The starting design is an 80-residue minibinder that lays two helices against a DUF2007 domain-containing protein from Hyphomicrobiales. Every structure and change in binding described here is computed, not measured.

Target: MEELVRTNDVVMISYIETMLKDQEINHLILDQHMSVLEGSIGMIQRRIMVESTSLHQARRLLKELGLEKELPELNNS

Starting binder: SEEEKRREIEKYRRILRYFYRLFLRQVKSLIENYRRIVKEVESPEEKRELERELEEGIERGKWIFRLIKRYVLRKIRELQ

Predicted structure:
């Protein structure tokens, strides 16, 4: 599984997940860090992960959703 | 088929209604949190900062909903 996007916005996560499900793209949502202060729950970034074979499809979808600026740059290795 | 198009359009309408309700719930929560906290703040400077945070939160919610609305309406238009 590869990282599609990171965000701490609960509504944006719900939006992305809804549209990934609509396109039948397998995904997983992972917490990156717990806030030391429980009251800072909105500061916890979550990672939305997709299968390697779906990464380009999912990135195209996010661009269509208007979220191109949220996408990380792909690593060349 | 025309029947599949109608079902897909209704699906997108339900998605839009869902996220509109979610946006309204988020705004209500922000206002309720603001009202609770502002009662305990006496400094005018702290009150102004709290109000700015409320406004910024509402504007972010509006921005996200506009993205959703734009996408959903485009998808519906493509099916018609």
């Amino acid at each position: 599984m590869e990282e599609l996007v990171r965000t701490n916005d609960v509504v944006m996560i719900s939006y992305i997940e809804t549209m990934l499900k609509d396109q039948e793209i397998n995904h997983l949502i992972l917490d990156q860090h717990m806030s030391v202060l429980e009251g800072s729950i909105g500061m916890i970034q979550r990672r939305i992960m997709v299968e390697s074979t779906s990464l380009h499809q999912a990135r195209r979808l996010l661009k269509e959703l208007g979220l191109e600026k949220e996408l990380p740059e792909l690593n060349n290795s | 088929s025309e029947e599949e198009k109608r079902r897909e359009i209704e699906k997108y309408r339900r998605i839009l209604r869902y996220f509109y309700r979610l946006f309204l719930r988020q705004v209500k929560s922000l206002i309720e949190n603001y009202r609770r906290i502002v009662k305990e703040v006496e400094s005018p400077e702290e009150k102004r900062e709290l109000e700015r945070e409320l406004e910024e939160g509402i504007e972010r919610g509006k921005w996200i909903f506009r993205l959703i609305k734009r996408y959903v309406l485009r998808k519906i238009r493509e099916l018609q």

On the binder's first helix, Ile15, Phe19 and Leu22 cover a target helix from Val11 to Met19, while Lys11 forms a salt bridge with target Asp22. On the second, Arg60 pairs with target Asp9, Trp63 and Ile64 meet target Met12, Ile68 meets target Tyr15, and Tyr71 reaches target Met19, Glu64 and Leu65. All swaps are in the binder.

## Round 1: Gly61

What does G61S do?

Prediction: It gives a better predicted binder and becomes the current lead. Neither residue contacts the target steadily, though binder Gln26 gains a hydrogen bond to target Asp9. Replacing a flexible glycine may steady the second helix.

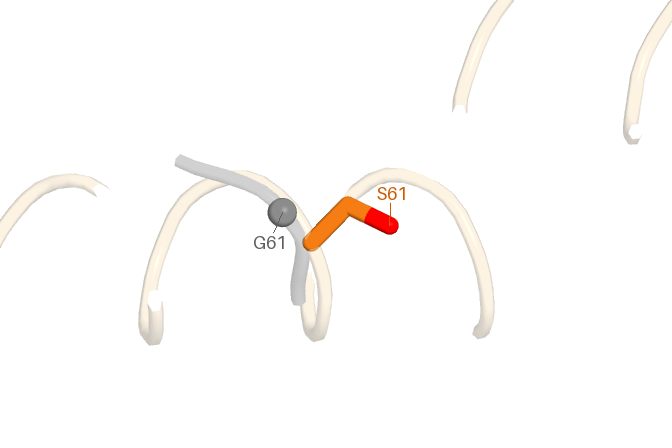
G61S, with no target residue near enough to draw; close-ups show old side chains in gray, new ones in orange and target residues in blue. Dashes in these pictures mark polar contacts in a single prediction; the text goes by what most predictions agree on, which may be fewer bonds.

## Round 2: Ile15, Arg60, Leu67

How does I15Y + R60F + L67V compare?

Prediction: This is a far better predicted binder, and all three swaps carry forward. Binder Tyr15 covers target Thr18 as well as Met19. Arg60 was only grazing target Asp9, whereas Phe60 rests against Asp9, Met12 and Glu70. Val67 keeps leucine's contact with target Gly66. Broader aromatic coverage plausibly helps, but no swap is isolated.

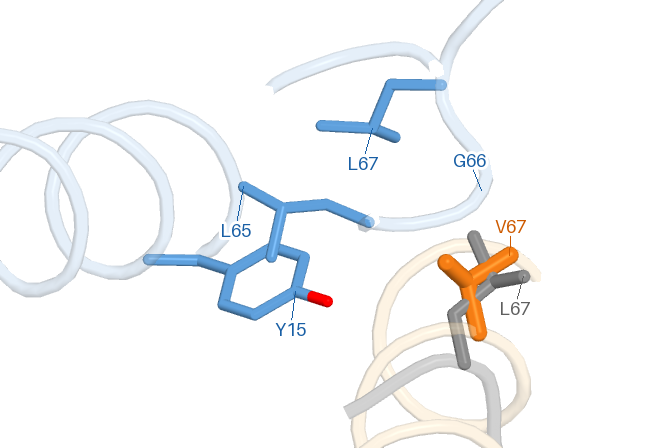
L67V beside target Tyr15, Leu65, Gly66 and Leu67.

## Round 3: Phe19, Glu53

What comes of F19L + E53K?

Prediction: The result is a far poorer predicted binder. Binder Phe19 lay across target Ser14, Tyr15 and Thr18; leucine merely brushes Val11 and Tyr15. Binder Lys11 also loses its salt bridge. Position 53 touches target Ile41 either way, so the missing ring is the likelier cause.

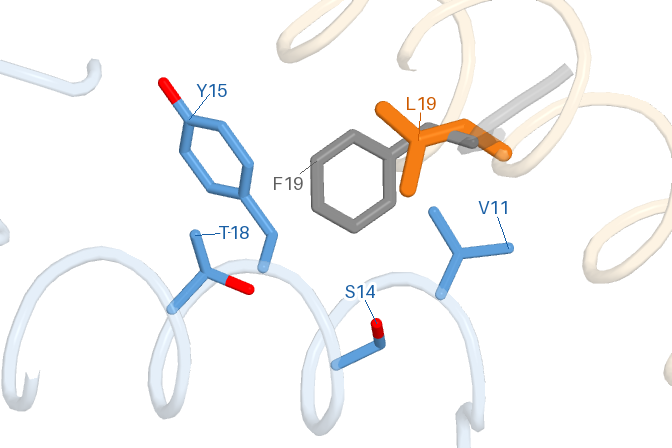
F19L with target Val11, Ser14, Tyr15 and Thr18.

## Round 4: Leu22, Ile68

And L22A + I68A?

Prediction: The pair makes a better predicted binder and joins the current lead. Ala22 still meets target Val10 and Val11, and Ala68 still meets target Tyr15. Binder Tyr15 gains a hydrogen bond to target Asp22, and binder Phe19 reaches target Met19. Smaller side chains may let the helices settle closer.

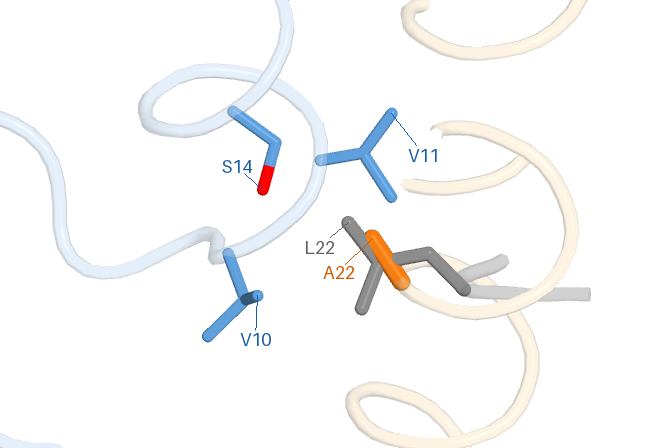
L22A beside target Val10, Val11 and Ser14.

## Round 5: Phe19, Tyr34, Ala68

Where does F19L + Y34F + A68I land?

Prediction: It is a far poorer predicted binder, with no reliable placement on the target. Tyr34 had only skimmed target Ile41. Losing the Phe19 ring while restoring bulk beside target Tyr15 seems the more likely trouble.

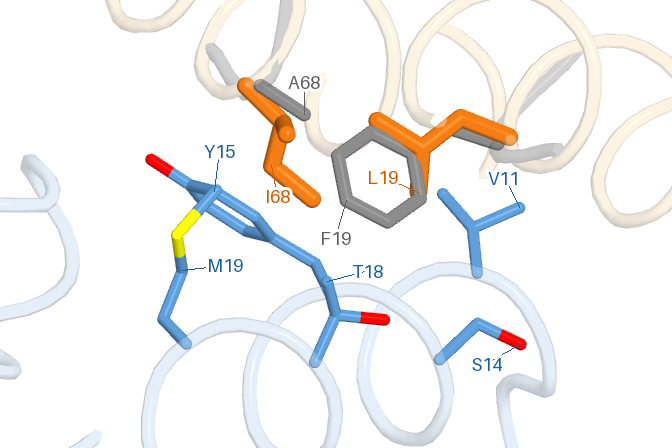
F19L and A68I, overlaid on the earlier pose, with target Val11, Ser14, Tyr15, Thr18 and Met19.

## Round 6: Phe19, Ala68

What about F19I + A68M?

Prediction: Again, a far poorer predicted binder. Both positions let go of target Tyr15 and find no steady partner, and binder Ala22 leaves target Val10 and Val11. Branched isoleucine probably cannot replace a flat ring, though methionine may share the blame.

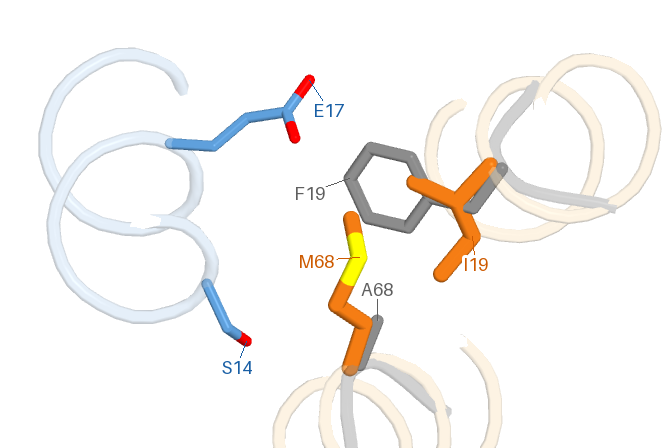
F19I and A68M near target Ser14 and Glu17, with the old binder overlaid on the new pose.

## Round 7: Tyr34, Ile64, Tyr71

Does Y34W + I64M + Y71H change things?

Prediction: It is about as good a predicted binder, so the current lead stays. Trp34 remains marginal. Met64 keeps target Val11 and Met12 and adds Leu67. His71 loses target Glu64 but holds Tyr15, Met19 and Leu65, suggesting that a smaller ring suffices.

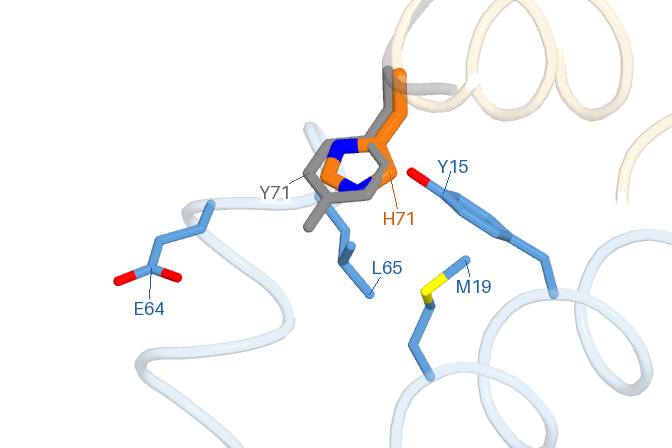
Y71H among target Tyr15, Met19, Glu64 and Leu65.

## Round 8: Ala22, Phe23, Phe60

How does A22W + F23V + F60E fare?

Prediction: This far poorer predicted binder has no convincing docked position. Tryptophan may crowd target Val10 and Val11, valine offers Val11 less surface than Phe23 did, and Glu60 brings negative charge toward target Asp9 and Glu70. Any could be responsible.

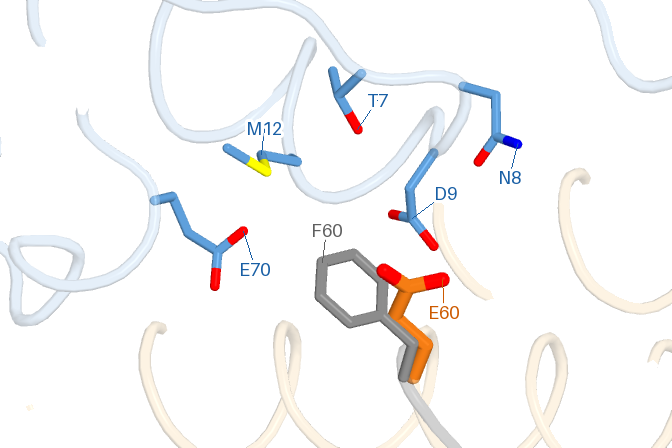
F60E, overlaid on the earlier pose, with target Thr7, Asn8, Asp9, Met12 and Glu70.

## Round 9: Ile37, Ala68, Tyr71

What follows from I37N + A68Y + Y71R?

Prediction: A far poorer predicted binder emerges, and the model cannot place it with confidence. Asn37 replaces a nonpolar partner for target Ile41. Tyr68 may be too large beside target Tyr15, and Arg71 puts charge where a ring covered target Met19 and Leu65.

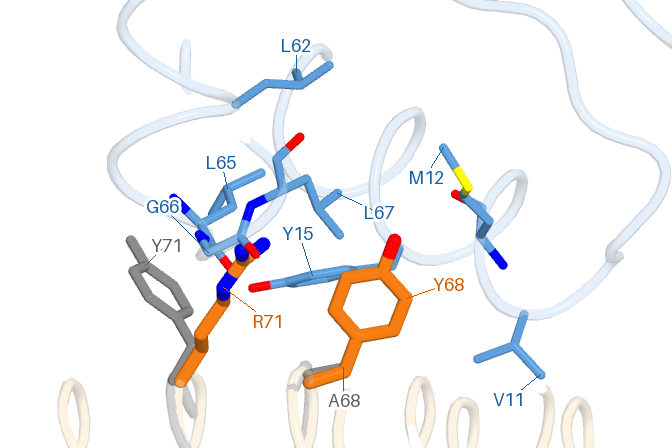
Y71R and A68Y, overlaid on the earlier pose, near target Met12, Tyr15, Leu65 and Leu67.

## Round 10: Ile37, Leu50

What happens with I37N + L50V?

Prediction: The variant is neither a better nor a poorer predicted binder, and is not kept. Both positions lose touch with target Ile41, as do binder Asn33 and Glu53. That loop contact looks dispensable, which points to positions 68 and 71 in round 9.

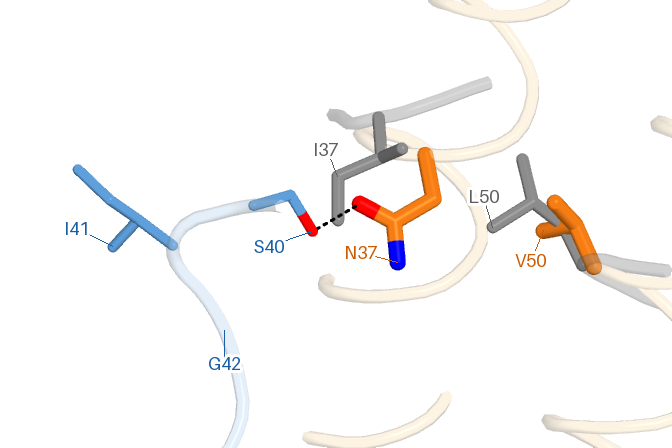
I37N and L50V beside target Ser40, Ile41 and Gly42.

## Round 11: Glu49

Does E49A matter?

Prediction: Predicted binding hardly moves, and Glu49 stays. Neither side chain holds a lasting target contact, so the charge seems unimportant here.

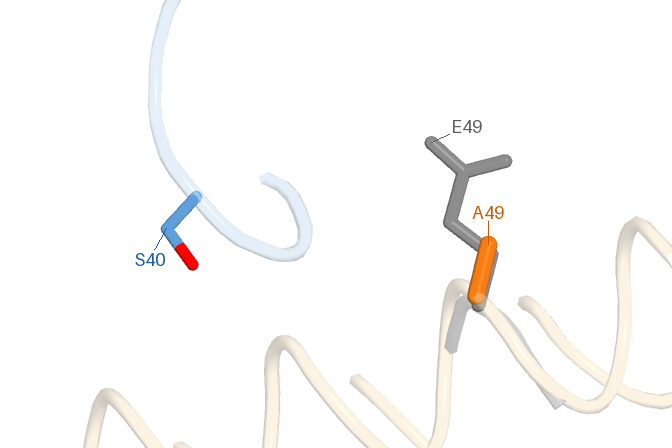
E49A near target Ser40.

## Round 12: Phe65

What is the effect of F65S?

Prediction: The two designs are comparable predicted binders, and Phe65 remains. Ring and serine alike only graze target Val11, so this phenylalanine probably adds little to the interface.

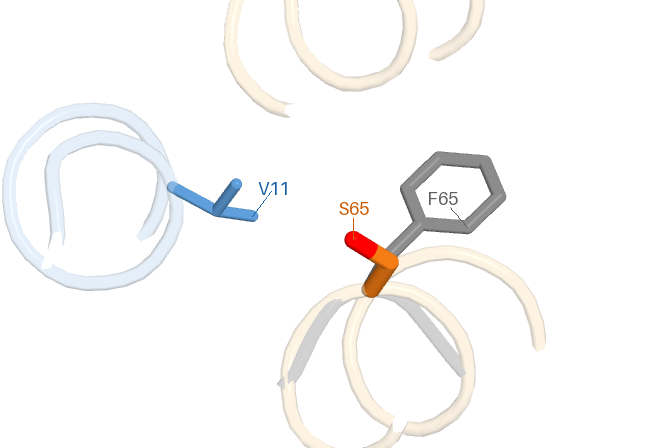
F65S near target Val11.

## Round 13: Arg25, Tyr71

How about R25G + Y71F?

Prediction: It roughly ties the current lead as a predicted binder and is set aside. Gly25 gives up faint contact with target Val10 and Ser14. Phe71 loses target Glu64 but retains Tyr15, Met19 and Leu65, so the hydroxyl appears optional.

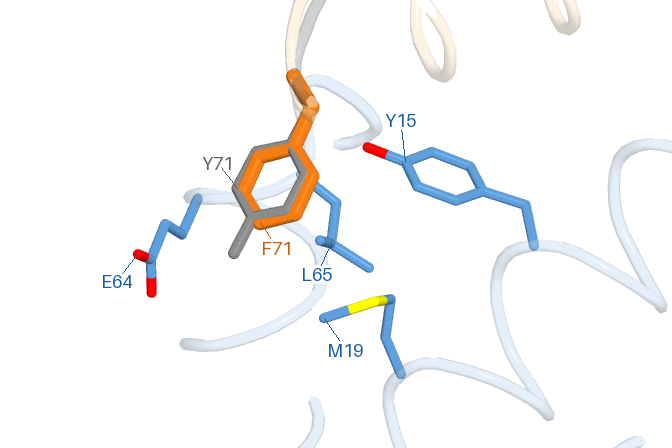
Y71F with target Tyr15, Met19, Glu64 and Leu65.

## Round 14: Tyr12, Trp63

Where does Y12I + W63K leave things?

Prediction: With a similar predicted binder, and no change of lead. Ile12 drops light contact with target Met19 and Asp22. Lys63 loses tryptophan's contact with target Leu67 but forms a salt bridge with Glu70, perhaps an even trade.

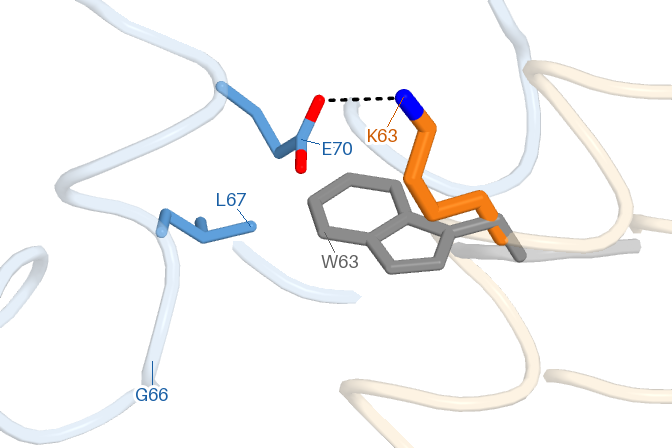
W63K beside target Gly66, Leu67 and Glu70.

## Round 15: Tyr15, Ile64, Tyr71

What does Y15F + I64V + Y71W bring?

Prediction: A far poorer predicted binder. Binder Phe15 lacks the hydroxyl that bonded to target Asp22, and also loses Met19. Val64 no longer reaches target Val11. Trp71 shifts toward target Asp22, leaving Tyr15 and Glu64. These losses may compound, and cannot be separated here.

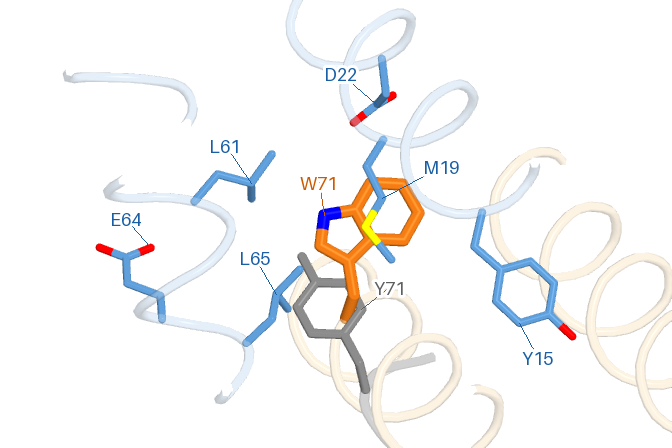
Y71W among target Tyr15, Met19, Asp22, Glu64 and Leu65.

## Round 16: Ser61

What does S61A do?

Prediction: It is an essentially equal predicted binder, and Ser61 stays. In the current lead, serine hydrogen-bonds to target Asp9; alanine just brushes Asp9 and Val11. That fits round 1's gain coming from removing glycine, more than from adding a hydroxyl.

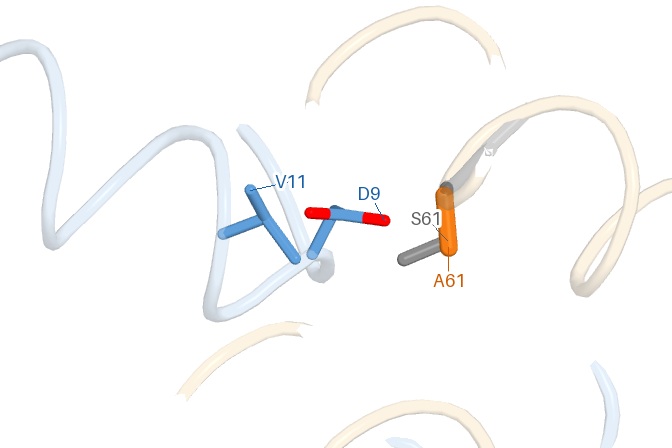
S61A with target Asp9 and Val11.

## Round 17: Gln26, Ser29, Glu53

How does Q26F + S29L + E53S turn out?

Prediction: It proves a far poorer predicted binder, without a dependable bound arrangement. Phenylalanine cannot make Gln26's hydrogen bonds to the backbone of target Asn8 and Val10, and leucine may crowd target Met43. Glu53's bond to the target Ile41 backbone was lost harmlessly in round 10, so suspicion falls on the other two swaps.

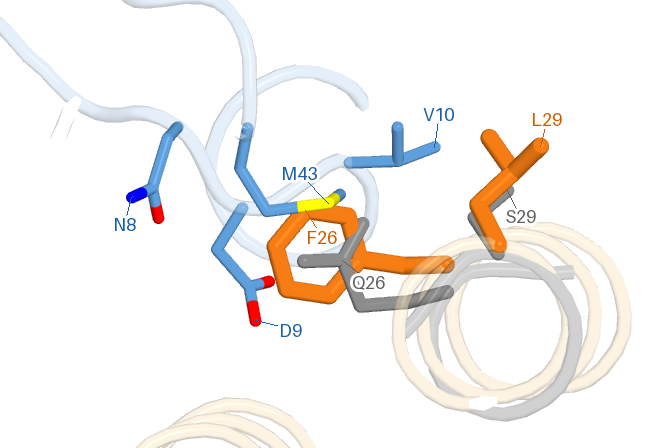
Q26F and S29L, overlaid on the earlier pose, with target Asn8, Asp9, Val10 and Met43.

## What the target wants

The best design is the round 4 lead, carrying I15Y + L22A + R60F + G61S + L67V + I68A. It is a far better predicted binder than the start, with a confidently modelled interface.

Final binder: SEEEKRREIEKYRRYLRYFYRAFLRQVKSLIENYRRIVKEVESPEEKRELERELEEGIEFSKWIFRVAKRYVLRKIRELQ

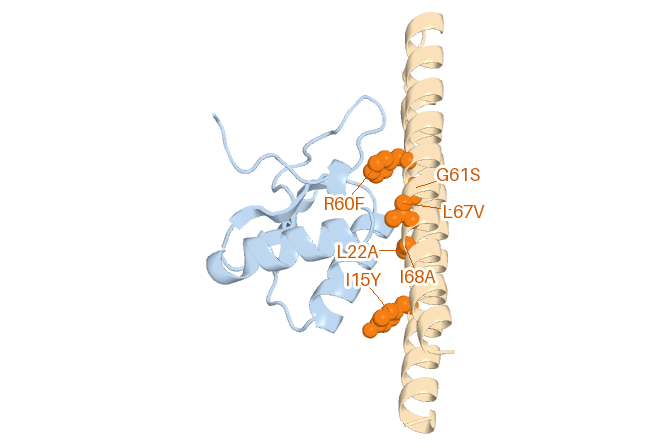
The final complex, with the target pale blue, the binder pale orange and changed side chains as orange spheres.

The predictions favor aromatic cover over the target helix from Val11 to Met19: phenylalanine at binder positions 19 and 60, tyrosine at 15 reaching target Asp22, and a modest ring at 71, whether tyrosine, phenylalanine or histidine. They also favor alanine at binder 22 and 68, isoleucine or methionine at 64, serine or alanine at 61, and glutamine at 26 to meet the target backbone. Binder positions 12, 25, 34, 37, 49, 50, 63 and 65 tolerate the changes tried.

The clearest thing to avoid is an aliphatic replacement for binder Phe19. Very bulky residues at binder 22, 26 or 68, an acid at 60, and arginine or tryptophan at 71 also look unfavorable, though each appears only alongside other swaps.